The target is adenosylcobinamide kinase from Johnsonella ignava: MIFVYGGASCGKSEYAENLALNYDKRVYLATMKIYDNTDRAKVKAHQRMRSGKGFRTIECPYNIQKIYVEYNEAVLLECLSNLLANEIFSPTCQNEDDISDAVFTEKADKLYDNILELNMKCRELIVVGNDIFAQTYGFSKAVLLYMKALLYLQNKLIKHADKAIEIICGIPTYCTEKILTGGNL

The starting design is a 90-residue minibinder: MEEFEKKFLKKFKEVAKEEGMEYNEEIAGLFFLYYTEPGKKFNIAAQIMEFMKDFTEEDLKALKNIHEKMAKFFEENGKKYEKKLLKEKQ

In silico complex, binder last:
């Protein structure tokens, strides 16, 4: 698994797409829920660019571990914030919402396990992280706890990934590899 | 202190005023490091979020808008800093 992260508009998506070009078969795993015409336009624009690069697209806003992929396919997973928000704020998740660190952390841990399960099914899983502060939801106590859970999830992914790559201004500025190679922490 | 850092902090102060938030030098400095400091992004994010615990809902709304404007400012003006990052990673 490769984890690519950075700030908003830092070029992390383009960098991750270029990594996927090293594989013969490429899947773009789209996690965005379409709420309005603005979202739909964004999805279409990205699909046009990716189609020219040989990606096939799977739309899966929930339960990513259940998608069918061939073992020889590389999967580009974008976006973690959508997946976590879908787990925390989804109508299918709960009728008795406790807005707490414990509940949000548990959902982050479940999503982490689902990402690891997906990773076992594909040639390579390339996960694109998110800018913690680039949220589409209005700020509230629940959103702050969500941001904390998103930070927690991405820290777990950094520690698990075979490679974790930070992008600043389109440049890979920091790279970690699994601790078994002598840990650069 | 580098010239780009001074430009960033000046812009942060201007945008904070536009969004109706009192300028906080500490959080502005943390956001500068969040955009620029390699290998520390999530540690710096945790520090920023610790400051946010004391913010009003109005300040949190302002801070979201401030971040969006400052991220765009960094994208547009970060070329000089980009060259520095390349040299340090060689």
């Amino acid at each position: 698994m490769i984890f690519v992260y950075g700030g908003a508009s830092c070029g992390k998506s383009e960098y991750a797409e270029n990594l996927a070009l090293n594989y013969d078969k490429r899947v773009y795993l789209a996690t965005m829920k379409i709420y309005d015409n603005t979202d739909r336009a964004k999805v279409k624009a990205h699909q046009r660019m990716r189609s020219g690069k040989g990606f096939r697209t799977i739309e899966c806003p929930y339960n990513i571990q259940k998608i069918y992929v061939e073992y020889n396919e590389a999967v580009l997973l974008e976006c973690l914030s959508n997946l976590l928000a879908n787990e925390i704020f989804s109508p299918t998740c709960q009728n008795e919402d406790d807005i707490s660190d414990a509940v949000f952390t548990e959902k982050a841990d479940k999503l982490y396990d689902n990402i690891l399960e997906l990773n076992m099914k594909c040639r390579e899983l390339i996960v694109v992280g998110n800018d913690i502060f680039a949220q589409t939801y209005g700020f509230s106590k629940a959103v702050l706890l969500y941001m904390k859970a998103l930070l927690y999830l991405q820290n777990k992914l950094i520690k698990h990934a075979d490679k974790a790559i930070e992008i600043i201004c389109g440049i890979p500025t920091y790279c970690t590899e699994k601790i078994l190679t002598g840990g650069n922490l | 202190m580098e010239e780009f850092e001074k430009k960033f902090l000046k812009k942060f102060k201007e945008v904070a005023k536009e969004e109706g938030m009192e300028y906080n030098e500490e959080i502005a400095g943390l956001f500068f490091l969040y955009y620029t400091e390699p290998g520390k992004k999530f540690n710096i994010a945790a520090q920023i979020m610790e400051f946010m615990k004391d913010f009003t809902e109005e300040d949190l709304k302002a801070l979201k808008n401030i971040h969006e404007k400052m991220a765009k400012f960094f994208e547009e003006n970060g070329k000089k800093y980009e060259k520095k990052l390349l040299k340090e990673k060689q």

The binder's second, third and fourth helices cover a site formed by the target's loops around F133 and F139, its helix bearing L151, and its strands bearing E166 and I171. Every structure and verdict on binding here comes from computation, with no measurement behind it. Each round edits the baseline, the best binder so far, and the residues an edited position touches are the target's.

Problem: Round 1 changes K to H at position 40, F to E at position 42 and L to N at position 60. K40 grazes E166, F42 lies against Y5, L151, Q154, N155 and I158, and L60 touches F139. What happens?

Solution: Predicted affinity falls sharply. H40 has no lasting contact, N60 still touches F139, and E42 keeps only L151 and N155. A charge in this largely greasy patch is a plausible culprit, though not isolated.

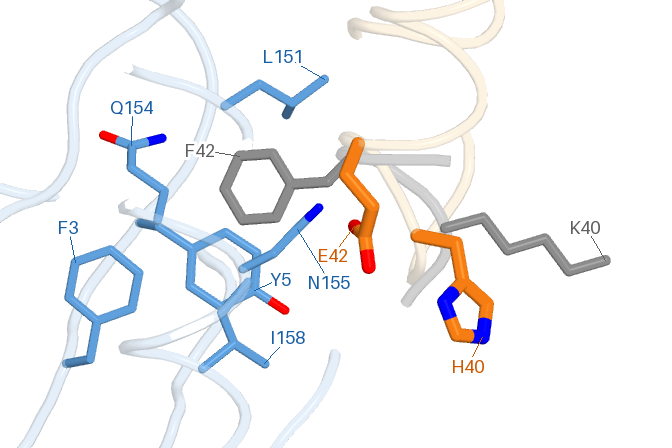
F to E at position 42 and K to H at position 40 near target Y5, L151 and I158, with old side chains gray, new ones orange and target residues blue. Dashes in these pictures mark polar contacts in a single prediction; a bond that most other predictions lack is treated as absent in the text.

Problem: Round 2 tries F to M at position 31, A to V at position 45 and I to V at position 48. All three original residues touch F133. How does it rank?

Solution: Far lower. M31 loses hold of the target, V48 keeps F133, and V45 adds I132 and L151. Binder M49 and M52 lose F133 and Y34 loses its hydrogen bond to I132's backbone, suggesting disturbed packing.

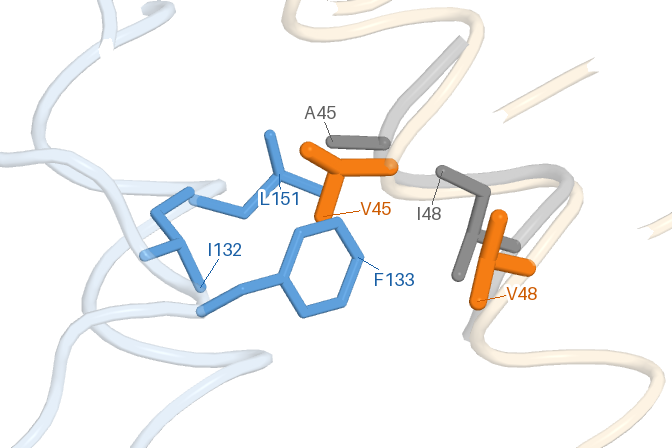
A to V at position 45 and I to V at position 48, with target I132, F133 and L151.

Problem: Round 3 makes one edit, L to G at position 85, where leucine rests on I168 and T173. What follows?

Solution: The modelled interaction gets much weaker. G85 makes no lasting contact, the binder shifts, and its F74 loses I168. Glycine removes a hydrophobic side chain and tends to loosen helices; either could explain this.

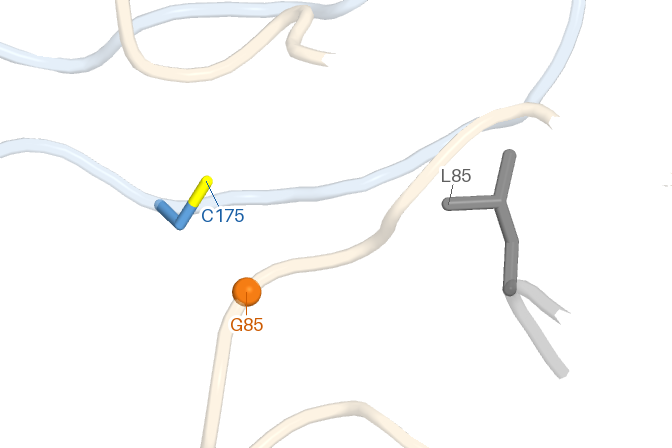
L to G at position 85 near target C175, with the old binder laid onto the new pose.

Problem: Round 4 combines P to K at position 38, A to V at position 46 and L to M at position 60. P38 touches T173, A46 brushes L151, and L60 meets F139. Better or worse?

Solution: It scores far below the baseline. The binder cannot be placed reliably, so contacts offer no explanation. Proline's rigidity may help shape the loop, but any of the edits could be responsible.

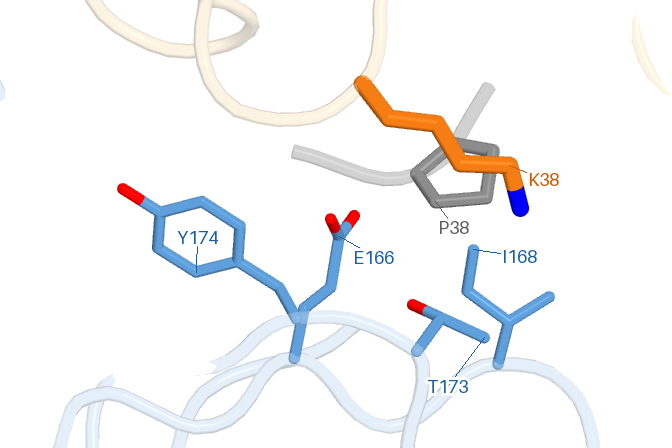
P to K at position 38, with target E166, I168 and T173.

Problem: Round 5 brings Y to W at position 34, K to E at position 64 and F to L at position 74. Y34 touches F133 and hydrogen-bonds to D131 and I132's backbone, K64 touches F139 and bonds to Q135's backbone, and F74 covers I168 and C169. What is the effect?

Solution: Predicted affinity drops steeply. W34 still touches D131 and F133, and E64 meets G138 and F139, but those hydrogen bonds vanish and L74 loses contact. These losses probably add up.

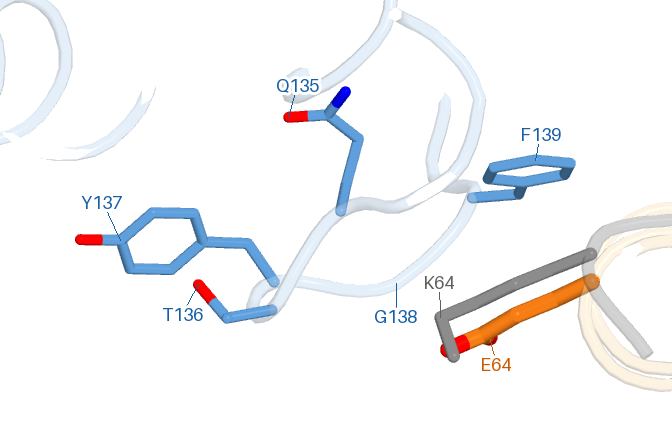
K to E at position 64, with target Q135, G138 and F139.

Problem: Round 6 changes K to S at position 41, L to N at position 60 and K to L at position 64. K41 touches G6 and forms a salt bridge with E166, L60 and K64 touch F139, and K64 bonds to Q135's backbone. How does it fare?

Solution: It ranks higher and becomes the baseline, carrying all three edits forward. S41 hydrogen-bonds to E166, N60 keeps F139, and L64 nestles against F133, Q135 and F139. Leucine plausibly suits those aromatic rings better than lysine, though the credit cannot be divided.

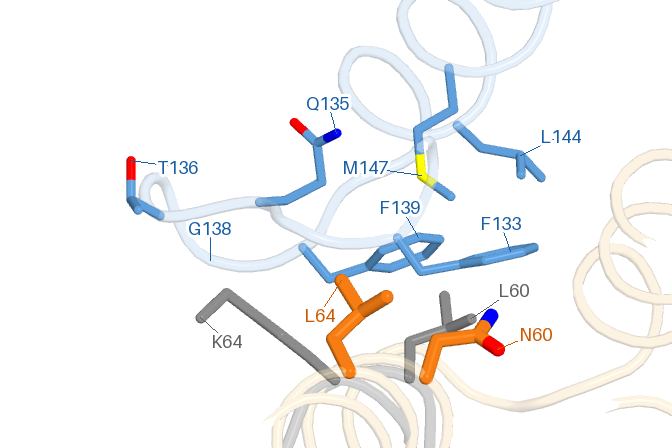
K to L at position 64 and L to N at position 60, with target F133, Q135 and F139.

Problem: Round 7 tries G to Y at position 39, F to M at position 42 and M to F at position 52. G39's backbone bonds to E166, F42 fills the patch around L151, and M52 touches F133, F139 and M147. What results?

Solution: The design ranks far lower, with no trustworthy placement. Bulky rings might strain the loop or crowd the interface, but there are no contacts to confirm it.

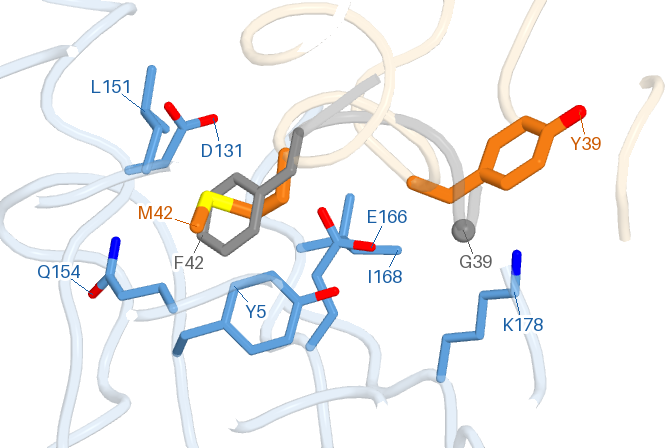
F to M at position 42 and G to Y at position 39, with target Y5, L151 and E166.

Problem: Round 8 combines M to F at position 49, E to Q at position 75 and K to M at position 89. M49 touches I132, F133, L144, M147, K148 and L151, E75 touches S9, and K89 bonds to P172's backbone. Which way does it go?

Solution: The modelled interaction gets weaker. F49 keeps the same neighbours, Q75 bonds to S9's backbone, and M89 trades its bond for contact with I171 and T173. The contacts give no clear reason.

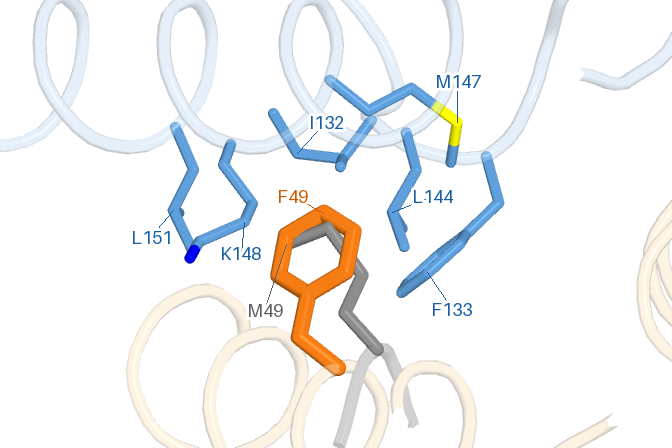
M to F at position 49, with target I132, F133, M147 and L151.

Problem: Round 9 makes Y to E at position 34, N to K at position 60 and H to Q at position 67. Y34 and H67 both touch F133 and hydrogen-bond to D131, while N60 touches F139. What happens?

Solution: Predicted affinity falls a long way, and the binder's position becomes uncertain. Both partners of D131 change at once, and glutamate could repel that aspartate.

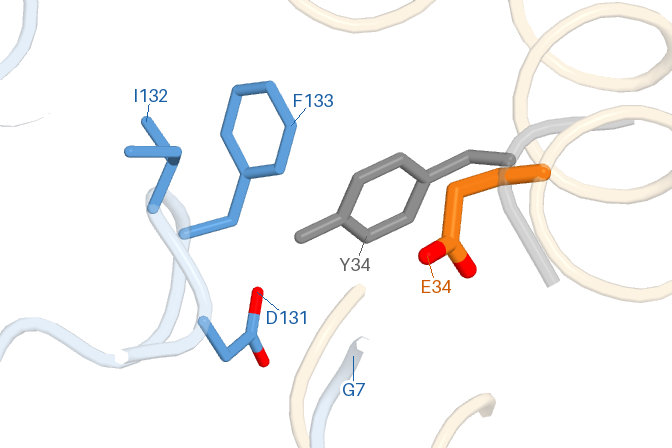
Y to E at position 34, laid onto the earlier pose, with target G7, D131, I132 and F133.

Problem: Round 10 changes only E to M at position 82, where glutamate lies against C169 and I171. How does it compare?

Solution: Predicted affinity rises, and M82 joins the baseline. It touches I168 instead, while binder Y35 gains A8 and A45 gains I132. An uncharged, greasy side chain likely suits this hydrophobic stretch better.

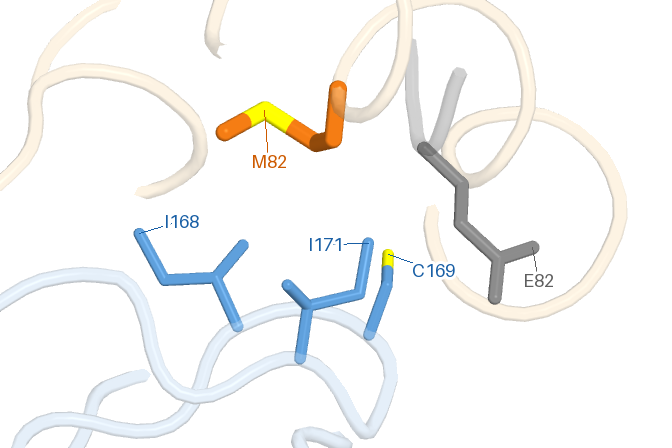
E to M at position 82, with target I168, C169 and I171.

Problem: Round 11 tries M to E at position 52, where methionine meets F133, F139, L144 and M147. What is the effect?

Solution: The modelled interaction gets far weaker. E52 only skims F133. The edit gives up hydrophobic packing, and burying a carboxylate among these residues would probably be costly.

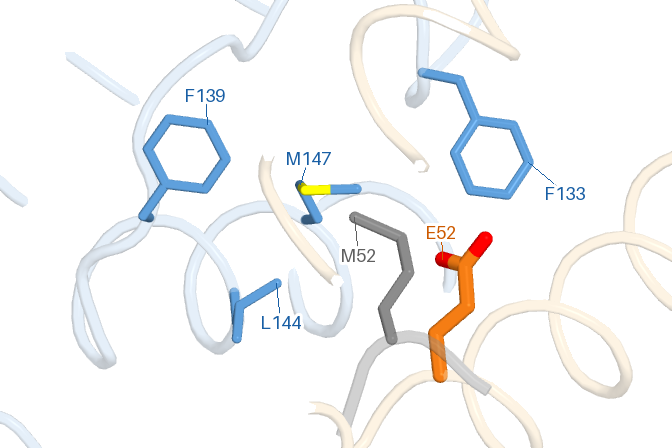
M to E at position 52, with target F133, F139, L144 and M147.

Problem: Round 12 brings A to V at position 45, H to Q at position 67 and E to D at position 75. A45 touches I132 and F133, H67 touches A8 and F133 and bonds to D131, and E75 now has no stable partner. Where does it rank?

Solution: Far below the baseline. Q67 keeps only F133, D75 grazes S9, and V45 adds L151. As in round 2, binder Y34 loses its bond to I132, so crowding by valine may compound the lost D131 bond.

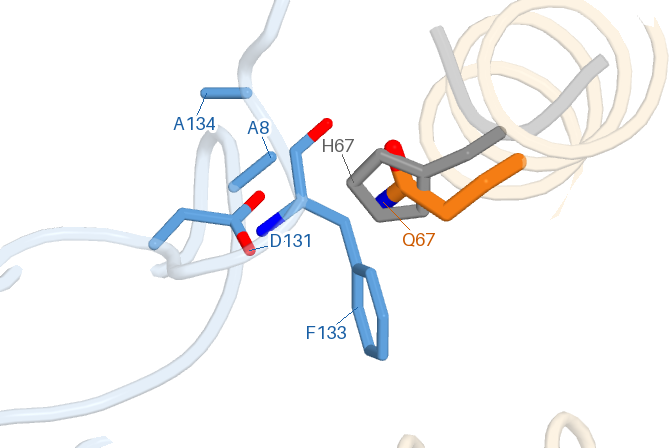
H to Q at position 67, with target A8, D131 and F133.

Problem: Round 13 changes F to L at position 42, whose ring touches Y5, L151, Q154 and I158. What follows?

Solution: It scores about level, so the baseline keeps F42. Leucine reaches the same residues, suggesting that this patch needs hydrophobic bulk but not necessarily a ring.

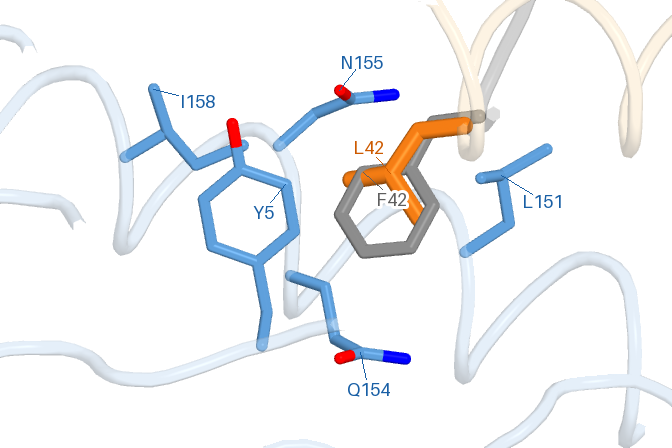
F to L at position 42, with target Y5, L151, Q154 and I158.

Problem: Round 14 combines Y to E at position 34, T to I at position 36 and L to D at position 64. Y34 bonds to D131 and I132, T36 brushes I168, and L64 touches F133, Q135 and F139. How does it fare?

Solution: It ranks much lower, and no dependable complex emerges. Acids beside D131 and the aromatic rings are likely liabilities, though neither is tested alone.

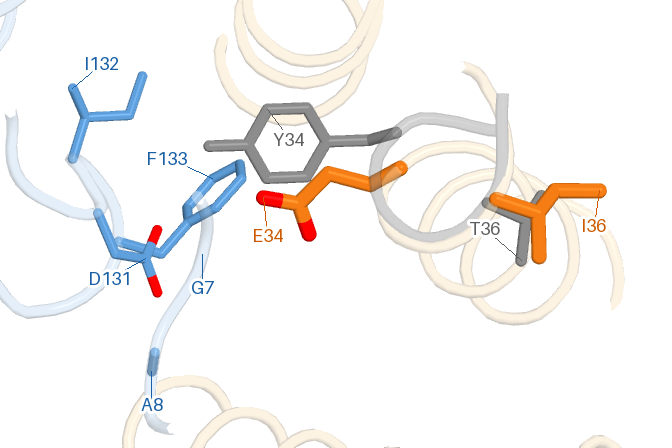
Y to E at position 34 and T to I at position 36, with target G7, D131, I132 and F133.

Problem: Round 15 tries A to N at position 46, where alanine only brushes L151. What results?

Solution: Predicted affinity holds roughly steady, and A46 stays. Asparagine also just skims L151, so this position probably lies at the interface's rim.

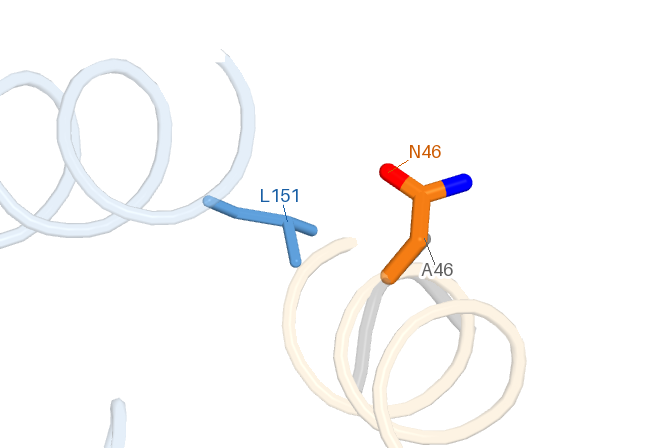
A to N at position 46, with target L151.

Problem: Round 16 makes I to V at position 48, where isoleucine touches F133. How does it compare?

Solution: It ranks about the same, and I48 stays. Valine still reaches F133, so round 2's fall more likely involves the edits at positions 31 and 45.

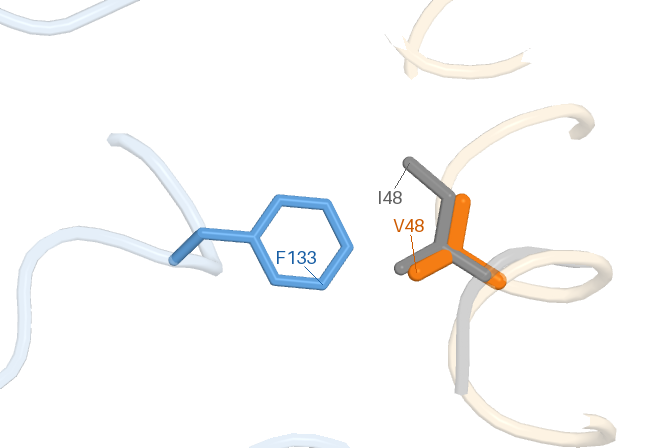
I to V at position 48, with target F133.

Problem: Round 17 changes A to K at position 45, where alanine sits against I132 and F133. What happens?

Solution: Predicted affinity falls sharply. K45 keeps both and adds L151, but binder Y34 loses G7 and its bond to I132. Both valine variants also lose that bond, suggesting little room for anything beyond alanine.

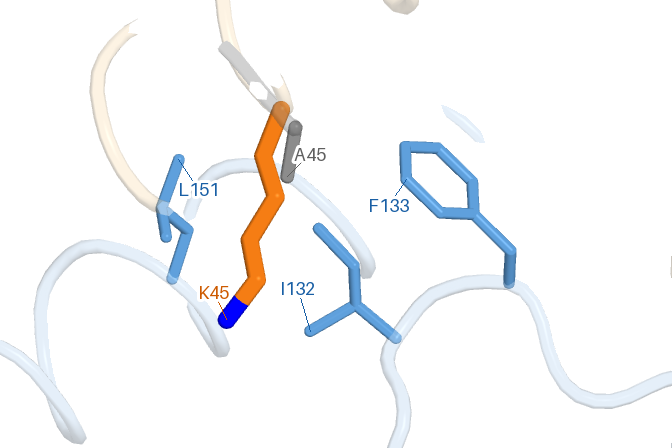
A to K at position 45, with target I132, F133 and L151.

The best design comes from round 10 and carries S41, N60, L64 and M82. It scores far above the start, with a confidently predicted interface: MEEFEKKFLKKFKEVAKEEGMEYNEEIAGLFFLYYTEPGKSFNIAAQIMEFMKDFTEEDNKALLNIHEKMAKFFEENGKKYMKKLLKEKQ

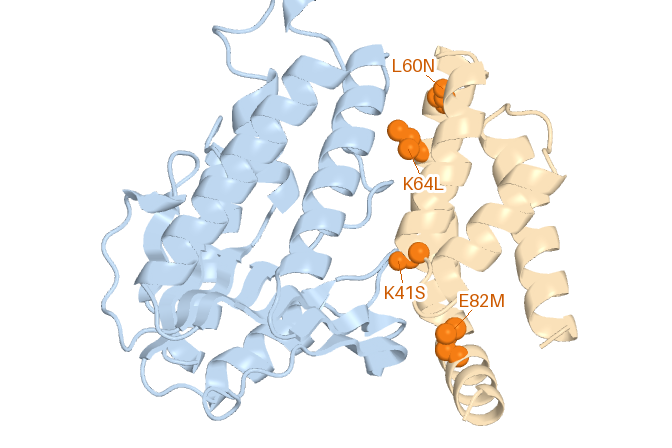
The final complex, target pale blue and binder pale orange, with side chains that differ from the start as orange spheres.

The predictions favor a hydrophobic collar around the target's F133 and F139, built from binder F31, M49, M52, L64 and isoleucine or valine at position 48, with a small alanine at position 45. They favor Y34 and H67 as hydrogen-bond partners for the target's D131, although both are only ever changed alongside other residues. Binder position 42 takes phenylalanine or leucine against the target's L151 patch, while G39 and S41 bond to the target's E166. Along the target's I168 to T173, hydrophobic binder residues such as F74 and M82 are preferred, with leucine kept at position 85. The clearest things to avoid are glutamate at position 52, lysine at position 45 and glycine at position 85; combined edits also cast suspicion on acids at positions 34, 42 and 64.